The target was a bacterial CobQ/CobB/MinD/ParA nucleotide binding domain-containing protein: MAQKKIWAIGGGKGGVGKSFIACNLGIMLAQSGNKVILADLDLGGANLHTWLGVNNPDKGITEFVEREVPNLSKLLIPSKIQGLGLISGAKDGVEIANMKHTQKRRFVSALKSLDADYVVIDLGAGTAYNTVDFFLLADAQIMLVIPEPTSIENCYRFIKNSFFRQIFHNSENFRMKSLVKRILRKDNPYNVNTPKDLIACMGQLGGNAAVFIKEQQQLFLPTIVLNQVRSEREYKIGPAMQRACLKYFSLNVKFMGHLTFNESVRSSILARQPLAVESPDCETMQQLKIIYNELLQHELDRTEKHNLLSKLSL

The starting design was a 69-residue minibinder: MTDEEFLALLNSYSLEELEERLEYFLEIAEIYIDDDDEELNEEDREFFRKLMSHIRAIARRIRELRRER

Folding the sequences together gives this model.
């Protein structure tokens, strides 16, 4: 029996193709016989409903968060695609960044209770704590990047902040959490600015700190997908990002592959017809199929590693 | 990300972080340099222009921090 899985797609501000990728990955999961729900958390630019050919809903995630709708499952909109539904961020309401702690916990619990094999989250822009927390929640953590220096830099920063956020959240007792807070202060006396610095610092402290940081390093397994590639020279950007994360952060962030931007992709975007439906055999879909299979395997490997470390902590 | 947001990000980096980011982006720039006969197409030229602007901003910030020592 397969356990519910959560996939999260981050990538910063619009124009990186998050909804395009979320939709097509969701379709591929559904075509494999799964019940799939797309959750649109890009509240300022919600457009997953247009990809699925459904009307813009009157109520969405905002109304659940504000308790106007008591049950998240009531917001599920079926699509034309068998096994694939949508929960919209909808309209001009609350940004995910502004969600309070109790609202976030309630929403996370509701997401985990949905009747689906997969929930695919289209994250909003930015590096706000809530956006990072939804990214860290996922069983497959996908950063979407385009060949632009600011997109590359945004991804690098998001990875750094995500690791720090993971360390803070997973600090199990008050003493460890206080230590982590002191180490992560901007003016800290330990000269910790990067994940590599933090790993070295806590490793040198020894004892429980060294064990903890080593475990957290092993559990931090986000992925990168390079989208909108228009030149063969750009093929090297993703591998270079993976190497930089290892070299400068001491983190194993896996590059999953690139997606070529071409006429098939342009036509899909203009028509709002998912590429997986319109051109399932085009070059970009062949590339996405490879990435999709790699993500499935990565998810399994990640689950196995988490289970192993959970046994050791008992 | 706006130019103002990017500059604010650079101001948040330590000198060591800036030096690492410079090294990284110079490695990316090398992908676009030293093809003897091959001119960059328009897509590559546009990316390279943005990349060099990014590199220059990082280098400027490094120089500022070194002068403050």
């Amino acid at each position: 029996m397969a356990q519910k899985k959560i996939w999260a797609i981050g990538g910063g501000k619009g124009g990186v193709g998050k909804s395009f990728i979320a939709c097509n990955l969701g379709i591929m999961l559904a075509q494999s016989g799964n019940k799939v729900i797309l959750a649109d958390l890009d509240l300022g630019g919600a457009n997953l409903h247009t990809w699925l050919g459904v009307n813009n809903p009157d109520k969405g995630i905002t109304e659940f968060v504000e308790r106007e709708v008591p049950n998240l499952s009531k917001l599920l909109i079926p699509s034309k695609i068998q096994g694939l539904g949508l929960i919209s961020g909808a309209k001009d309401g609350v940004e995910i960044a502004n969600m309070k702690h109790t609202q976030k916990r309630r929403f996370v619990s509701a997401l985990k209770s949905l009747d689906a094999d997969y929930v695919v989250i289209d994250l909003g822009a930015g590096t706000a704590y809530n956006t990072v927390d939804f990214f860290l929640l996922a069983d497959a953590q996908i950063m979407l990047v385009i060949p632009e220096p600011t997109s590359i830099e945004n991804c690098y920063r998001f990875i750094k902040n995500s690791f720090f956020r993971q360390i803070f959240h997973n600090s199990e007792n008050f003493r460890m959490k206080s230590l982590v807070k002191r180490i992560l202060r901007k003016d800290n006396p330990y000269n910790v600015n990067t994940p590599k610095d933090l790993i070295a610092c806590m490793g040198q402290l020894g004892g429980n700190a060294a064990v903890f940081i080593k475990e957290q390093q092993q559990l931090f397994l986000p992925t990168i997908v390079l989208n909108q590639v228009r030149s063969e020279r750009e093929y090297k950007i993703g591998p270079a990002m993976q190497r930089a994360c290892l070299k400068y952060f001491s983190l194993n962030v896996k590059f999953m592959g690139h997606l070529t931007f071409n006429e098939s992709v342009r036509s899909s975007i203009l028509a709002r017809q998912p590429l997986a439906v319109e051109s399932p055999d085009c070059e970009t879909m062949q590339q996405l199929k490879i990435i999709y299979n790699e993500l499935l395997q990565h998810e399994l490997d990640r689950t196995e590693k988490h289970n192993l470390l959970s046994k050791l902590s008992l | 990300m706006t130019d103002e947001e990017f500059l604010a990000l650079l101001n948040s980096y330590s000198l060591e972080e800036l030096e690492e980011r410079l090294e990284y982006f110079l490695e990316i720039a090398e992908i676009y340099i030293d093809d003897d006969d091959e001119e960059l197409n328009e897509e590559d030229r546009e990316f390279f222009r943005k990349l060099m602007s990014h590199i220059r901003a990082i280098a400027r910030r490094i120089r500022e921090l070194r002068r403050e020592r």

The target's mostly helical site included a nonpolar patch (Pro149, Ile152, Ile237) and an aromatic one (Tyr156, Tyr248, Phe249), bordered by charged residues such as Glu153, Lys160 and Arg233. Every structure and outcome here was computed, not measured in a laboratory.

## Mutant 1

According to the structural model, changing isoleucine 31 to glutamate and aspartate 44 to leucine sharply decreased binding. Ile31 in helix 2 had rested against target Arg233 and Lys236, while Asp44 in helix 3 had hydrogen-bonded to target Ser231 and salt-bridged Arg233. The mutant could not be placed reliably, leaving its contacts unknown.

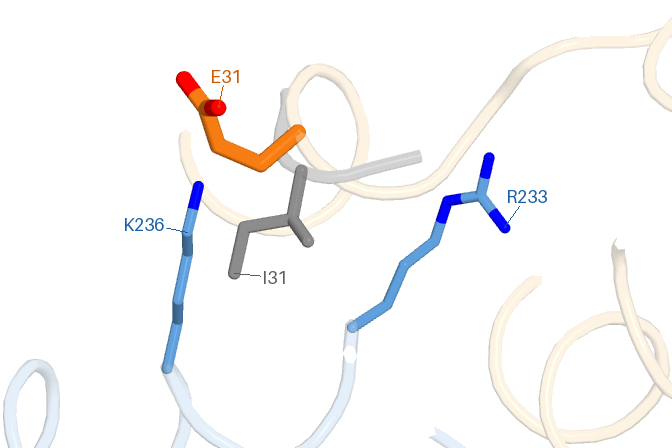
Isoleucine 31 (gray) to glutamate (orange), overlaid on the earlier design's pose beside target Arg233 and Lys236 (blue). In every panel, a dashed line is a polar contact in that particular model; only those that persist from model to model count as bonds in the text.

## Mutant 2

The predicted binding outcome for phenylalanine 47 to asparagine with histidine 54 to phenylalanine, both in helix 3, was a wash. Asn47 traded contact with the target's nonpolar patch for hydrogen bonds to target Glu234 and the Pro147 backbone, which may have compensated. Phe54 kept target Pro149 and Thr150 and added Glu153.

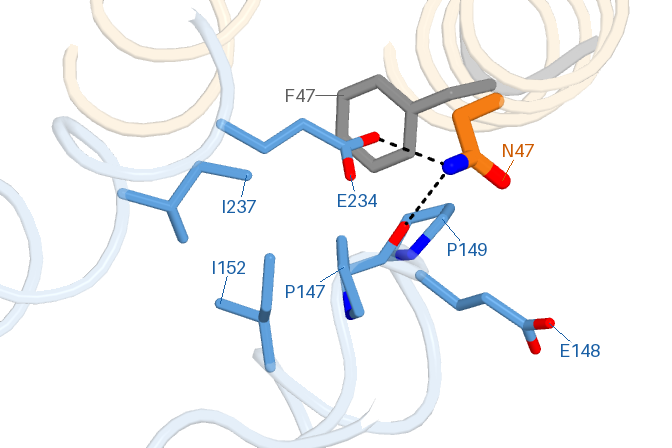
Phenylalanine 47 to asparagine, near target Pro147, Pro149 and Glu234.

## Mutant 3

The computed affinity conferred by tyrosine 24 to phenylalanine and glutamate 43 to alanine exceeded that of the starting design. Ring 24, in helix 2, left target Ile152 and Met241 for the aromatic patch, keeping Ala244. Shedding its hydroxyl may have suited those nonpolar surroundings, although Ala43, which only grazed the target Arg230 that Glu43 had touched, could have contributed. This mutant became the running best.

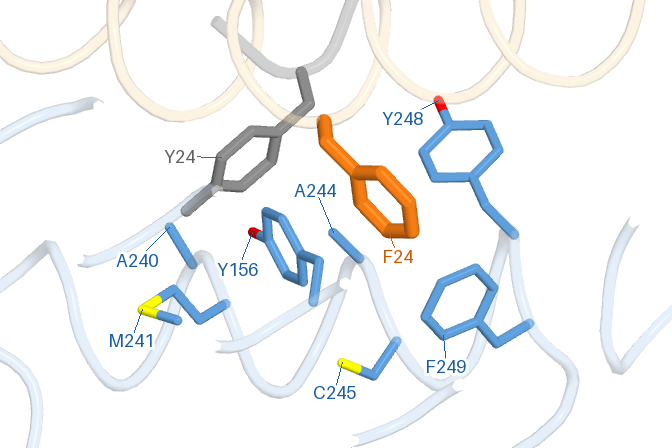
Tyrosine 24 to phenylalanine, among target Tyr156, Ala244, Tyr248 and Phe249.

## Mutant 4

Model output for glutamate 20 to lysine with aspartate 44 to threonine showed severely impaired binding. Lys20 formed a new salt bridge with target Asp197. Thr44 kept the hydrogen bond to target Ser231 but could not salt-bridge Arg233. Both substitutions of Asp44 had accompanied large losses, suggesting that its charge mattered.

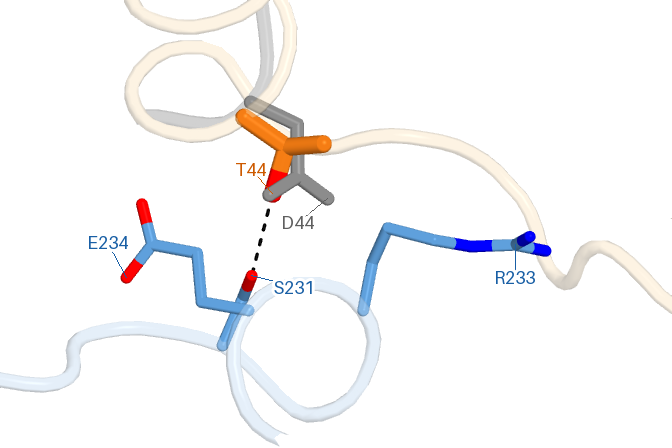
Aspartate 44 to threonine, beside target Ser231 and Arg233.

## Mutant 5

Glutamate 16 to glutamine with glutamate 17 to aspartate could be called neutral for predicted binding. At the start of helix 2, Gln16 hydrogen-bonded to target Asn193 and Asp197, where glutamate had hardly engaged. Asp17, though shorter, retained the salt bridge to target Lys160.

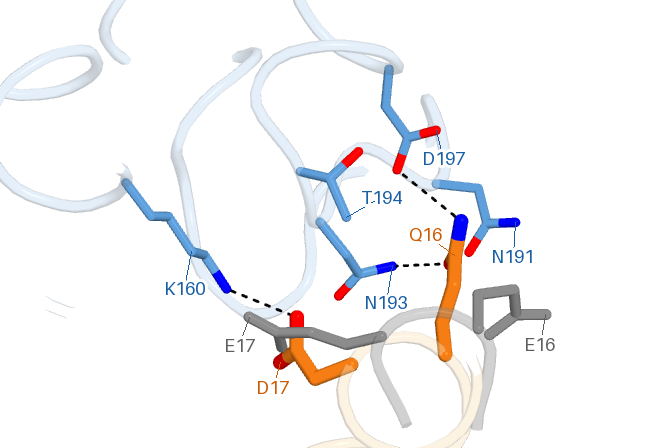
Glutamate 16 to glutamine and glutamate 17 to aspartate, near target Lys160, Asn193 and Asp197.

## Mutant 6

The modelled consequence of tyrosine 32 to lysine with glutamate 39 to glutamine was weakened binding. Tyr32 had leaned on target Arg233, and loop residue Glu39 had brushed it; neither replacement held a lasting contact. Adding a positive charge and removing a negative one probably made this region less hospitable to arginine.

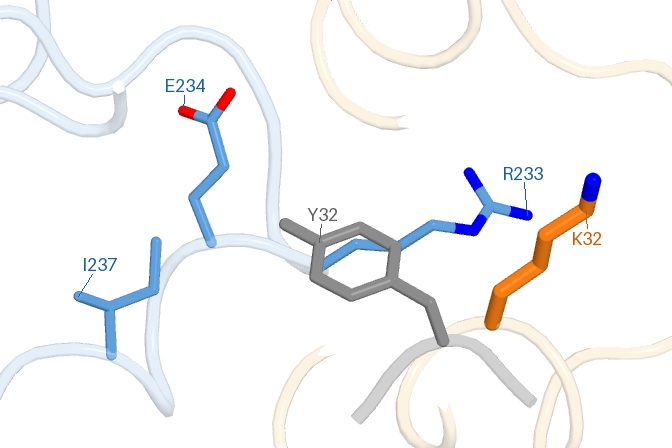
Tyrosine 32 to lysine, near target Arg233.

## Mutant 7

According to the model, glutamate 20 to threonine with arginine 21 to tyrosine left binding essentially unaffected. In helix 2, Tyr21 stayed against target Tyr156 but gave up the salt bridge to Glu153. Thr20 settled against target Thr194 and Phe249, perhaps offsetting that loss.

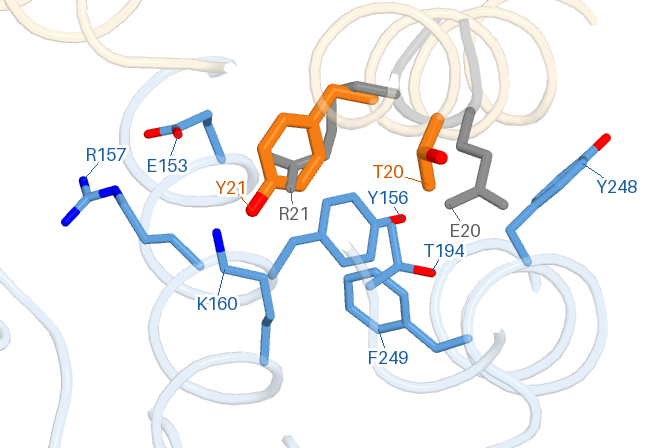
Glutamate 20 to threonine and arginine 21 to tyrosine, near target Glu153, Tyr156, Thr194 and Phe249.

## Mutant 8

For leucine 9 to lysine with glutamate 17 to lysine, the predicted outcome against the running best was a heavy loss. Leu9 in helix 1 had lain against target Glu153 and Arg157; Lys9 brought a like charge near that arginine. Lys17 lost the salt bridge to target Lys160. Both changes plausibly conflicted with this positive stretch of the target.

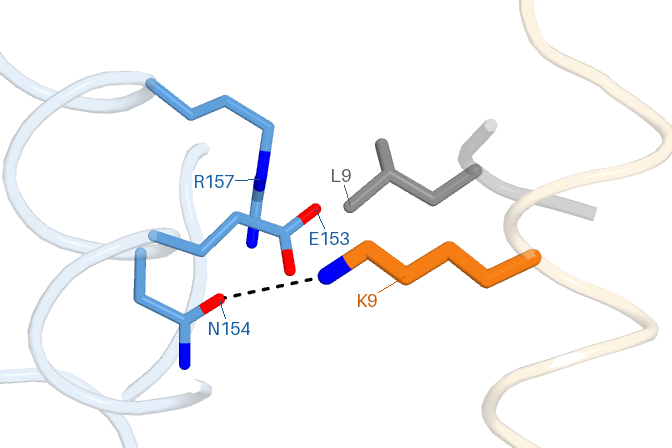
Leucine 9 to lysine, beside target Glu153 and Arg157.

## Mutant 9

The expected affinity with phenylalanine 24 to valine and tyrosine 32 to phenylalanine roughly equaled that of the running best. Val24 lost target Phe249 but still reached Tyr156, Ala244 and Tyr248, so a smaller nonpolar group apparently sufficed. Phe32 stayed against target Arg233 without needing a hydroxyl.

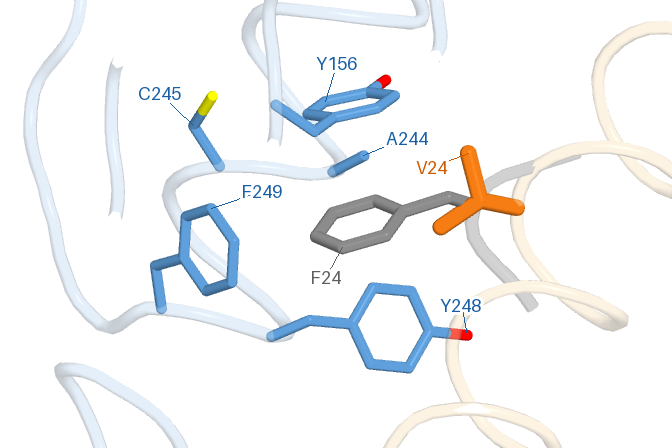
Phenylalanine 24 to valine, among target Tyr156, Ala244, Tyr248 and Phe249.

## Mutant 10

The model returned essentially unaltered binding for leucine 9 to valine with glutamate 23 to asparagine. Val9 lost target Glu153 but still touched Arg157, without lysine's repelling charge. Asn23 lay against target Tyr248, as glutamate had.

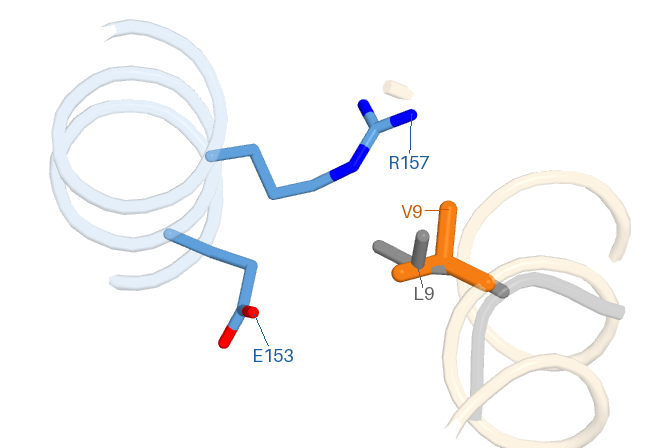
Leucine 9 to valine, beside target Glu153 and Arg157.

## Mutant 11

Serine 14 to threonine with isoleucine 28 to tryptophan was a decided loser for predicted binding. Loop residue Thr14 touched target Asn193 but lost serine's hydrogen bond to it. In helix 2, Trp28 met target Ile237 instead of Ile152, and binder Leu9 and Arg21 lost packing against target Glu153. The bulky ring may have unseated the helix.

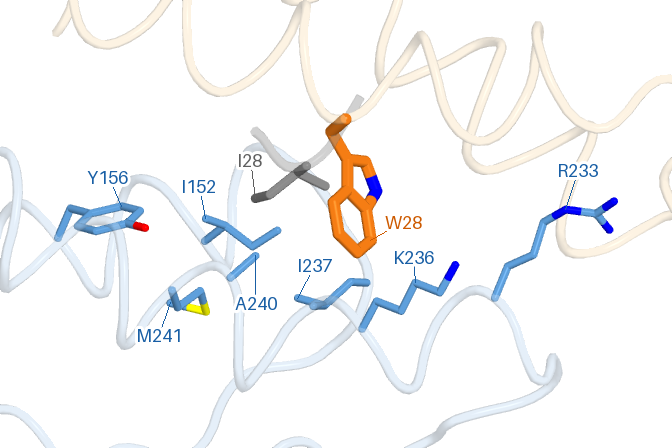
Isoleucine 28 to tryptophan, near target Ile152 and Ile237.

## Mutant 12

The computed consequence of glutamate 38 to serine with leucine 40 to phenylalanine was strengthened binding. In the loop between helices 2 and 3, Ser38 surrendered a salt bridge to target Arg233, Phe40 took over leucine's contact with that arginine, and the backbone of binder Glu39 gained a hydrogen bond to it. An aromatic face can stabilize arginine's charge, but neither mutation was tested alone. Both were carried forward into the new running best.

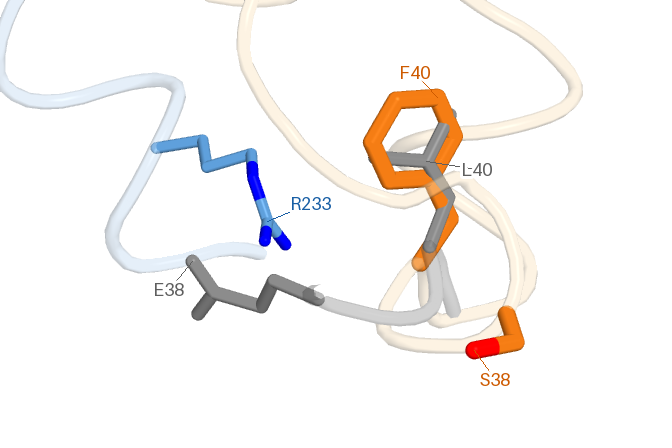
Glutamate 38 to serine and leucine 40 to phenylalanine, around target Arg233.

## Mutant 13

In the structural model, isoleucine 31 to threonine with phenylalanine 47 to tyrosine decreased binding. Thr31 kept target Lys236 but lost Arg233 and Ile237, while Tyr47 lost target Glu148 and Ile152. Both added hydroxyls near the nonpolar patch and apparently covered it less well.

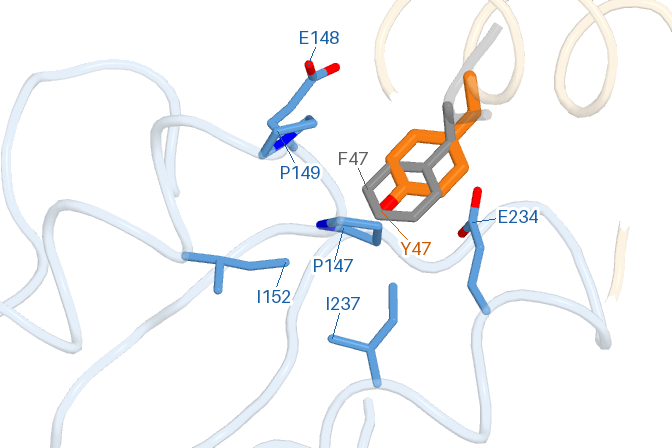
Phenylalanine 47 to tyrosine, near target Pro147, Pro149, Ile152 and Ile237.

## Mutant 14

Relative to the running best, glutamate 16 to glutamine with aspartate 35 to serine was predicted to be a wash. Gln16 gained hydrogen bonds to target Asn191, Asn193 and Asp197. Loop residue Ser35 replaced a salt bridge to target Arg233 with a hydrogen bond, perhaps tolerable because binder Asp44 still supplied negative charge.

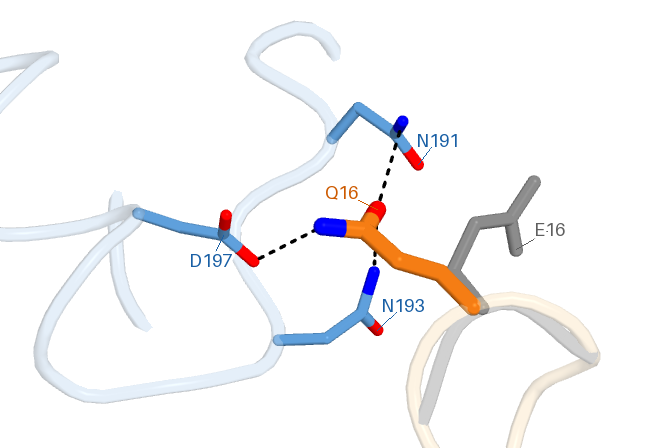
Glutamate 16 to glutamine, near target Asn191, Asn193 and Asp197.

## Mutant 15

The modelled affinity with arginine 21 to phenylalanine and phenylalanine 47 to valine trailed far behind the running best's. Phe21 still touched target Glu153 and Tyr156 but formed no salt bridge. Val47 made only glancing contacts. Since a ring at 21 had been tolerated before, suspicion fell on valine, which offered neither phenylalanine's reach nor asparagine's hydrogen bonds.

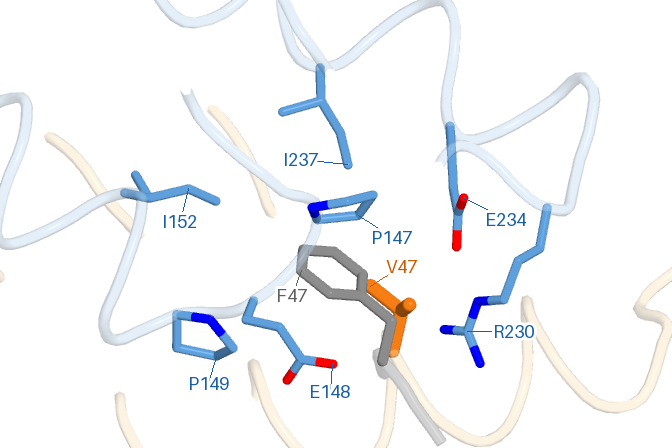
Phenylalanine 47 to valine, near target Pro147, Pro149, Ile152 and Ile237.

## Mutant 16

Model output for methionine 1 to phenylalanine with glutamate 16 to arginine indicated little change in binding. Terminal Phe1 kept target Thr150 and added Asn154. Arg16 newly salt-bridged target Asp197 and hydrogen-bonded to the Asn191 backbone. The contacts did not explain why these additions brought no gain.

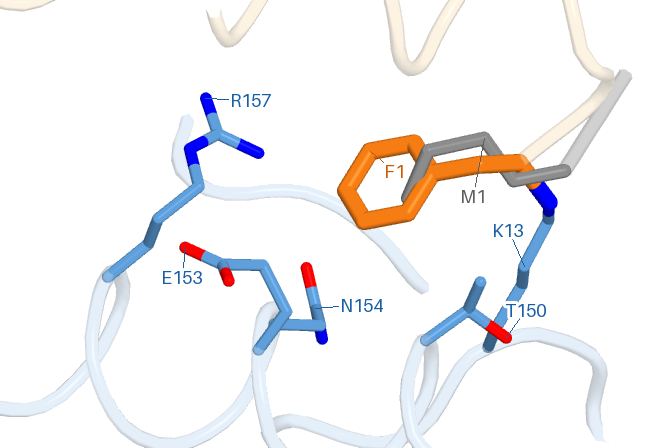
Methionine 1 to phenylalanine, beside target Thr150 and Asn154.

## Mutant 17

Arginine 21 to glutamine with lysine 50 to leucine counted as a loser for expected binding. Gln21 kept only a hydrogen bond in place of the salt bridge to target Glu153. Leu50 in helix 3 still touched target Pro149 but lost lysine's bridge to Glu148. Leaving both glutamates without these partners probably contributed.

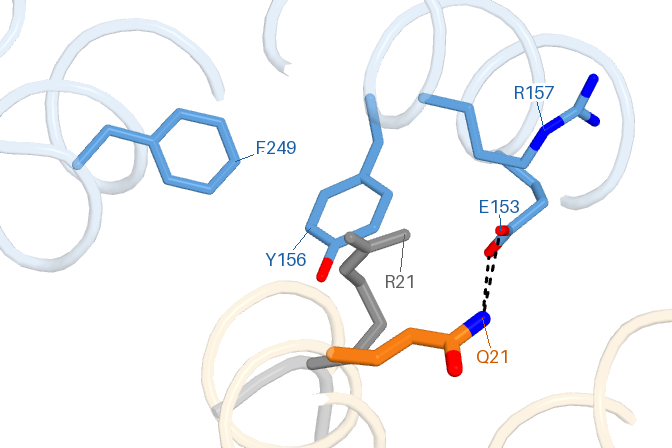
Arginine 21 to glutamine, near target Glu153 and Tyr156.

## What the predictions favored

Mutant 12 was the overall best, with a confidently modelled interface and far better predicted binding than the start. It carried Phe24, Ser38, Phe40 and Ala43: MTDEEFLALLNSYSLEELEERLEFFLEIAEIYIDDDDSEFNEADREFFRKLMSHIRAIARRIRELRRER

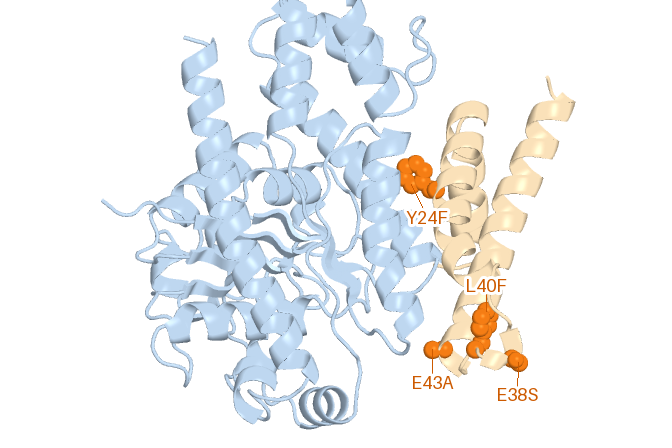
The final complex, with the target pale blue, the binder pale orange and the mutated side chains as orange spheres.

Because mutations came in pairs, preferences at single positions remained inferences. The predictions favored a nonpolar center: phenylalanine or valine at binder position 24 against the target's aromatic patch, and binder Ile28, Ile31 and Phe47 over its nonpolar patch. Around target Arg233, they favored binder Asp44 and aromatic rings at 32 and 40. Elsewhere they favored an acid at binder 17 for target Lys160, a nonpolar residue at binder 9, and retaining at least one of binder Arg21 and Lys50 opposite target Glu153 and Glu148.

Changes to avoid were lysine at binder 9, 17 or 32, loss of the charge at 44, tryptophan at 28, polar residues at 31, and valine or tyrosine at 47. Extra polar contacts from binder position 16 brought no predicted benefit.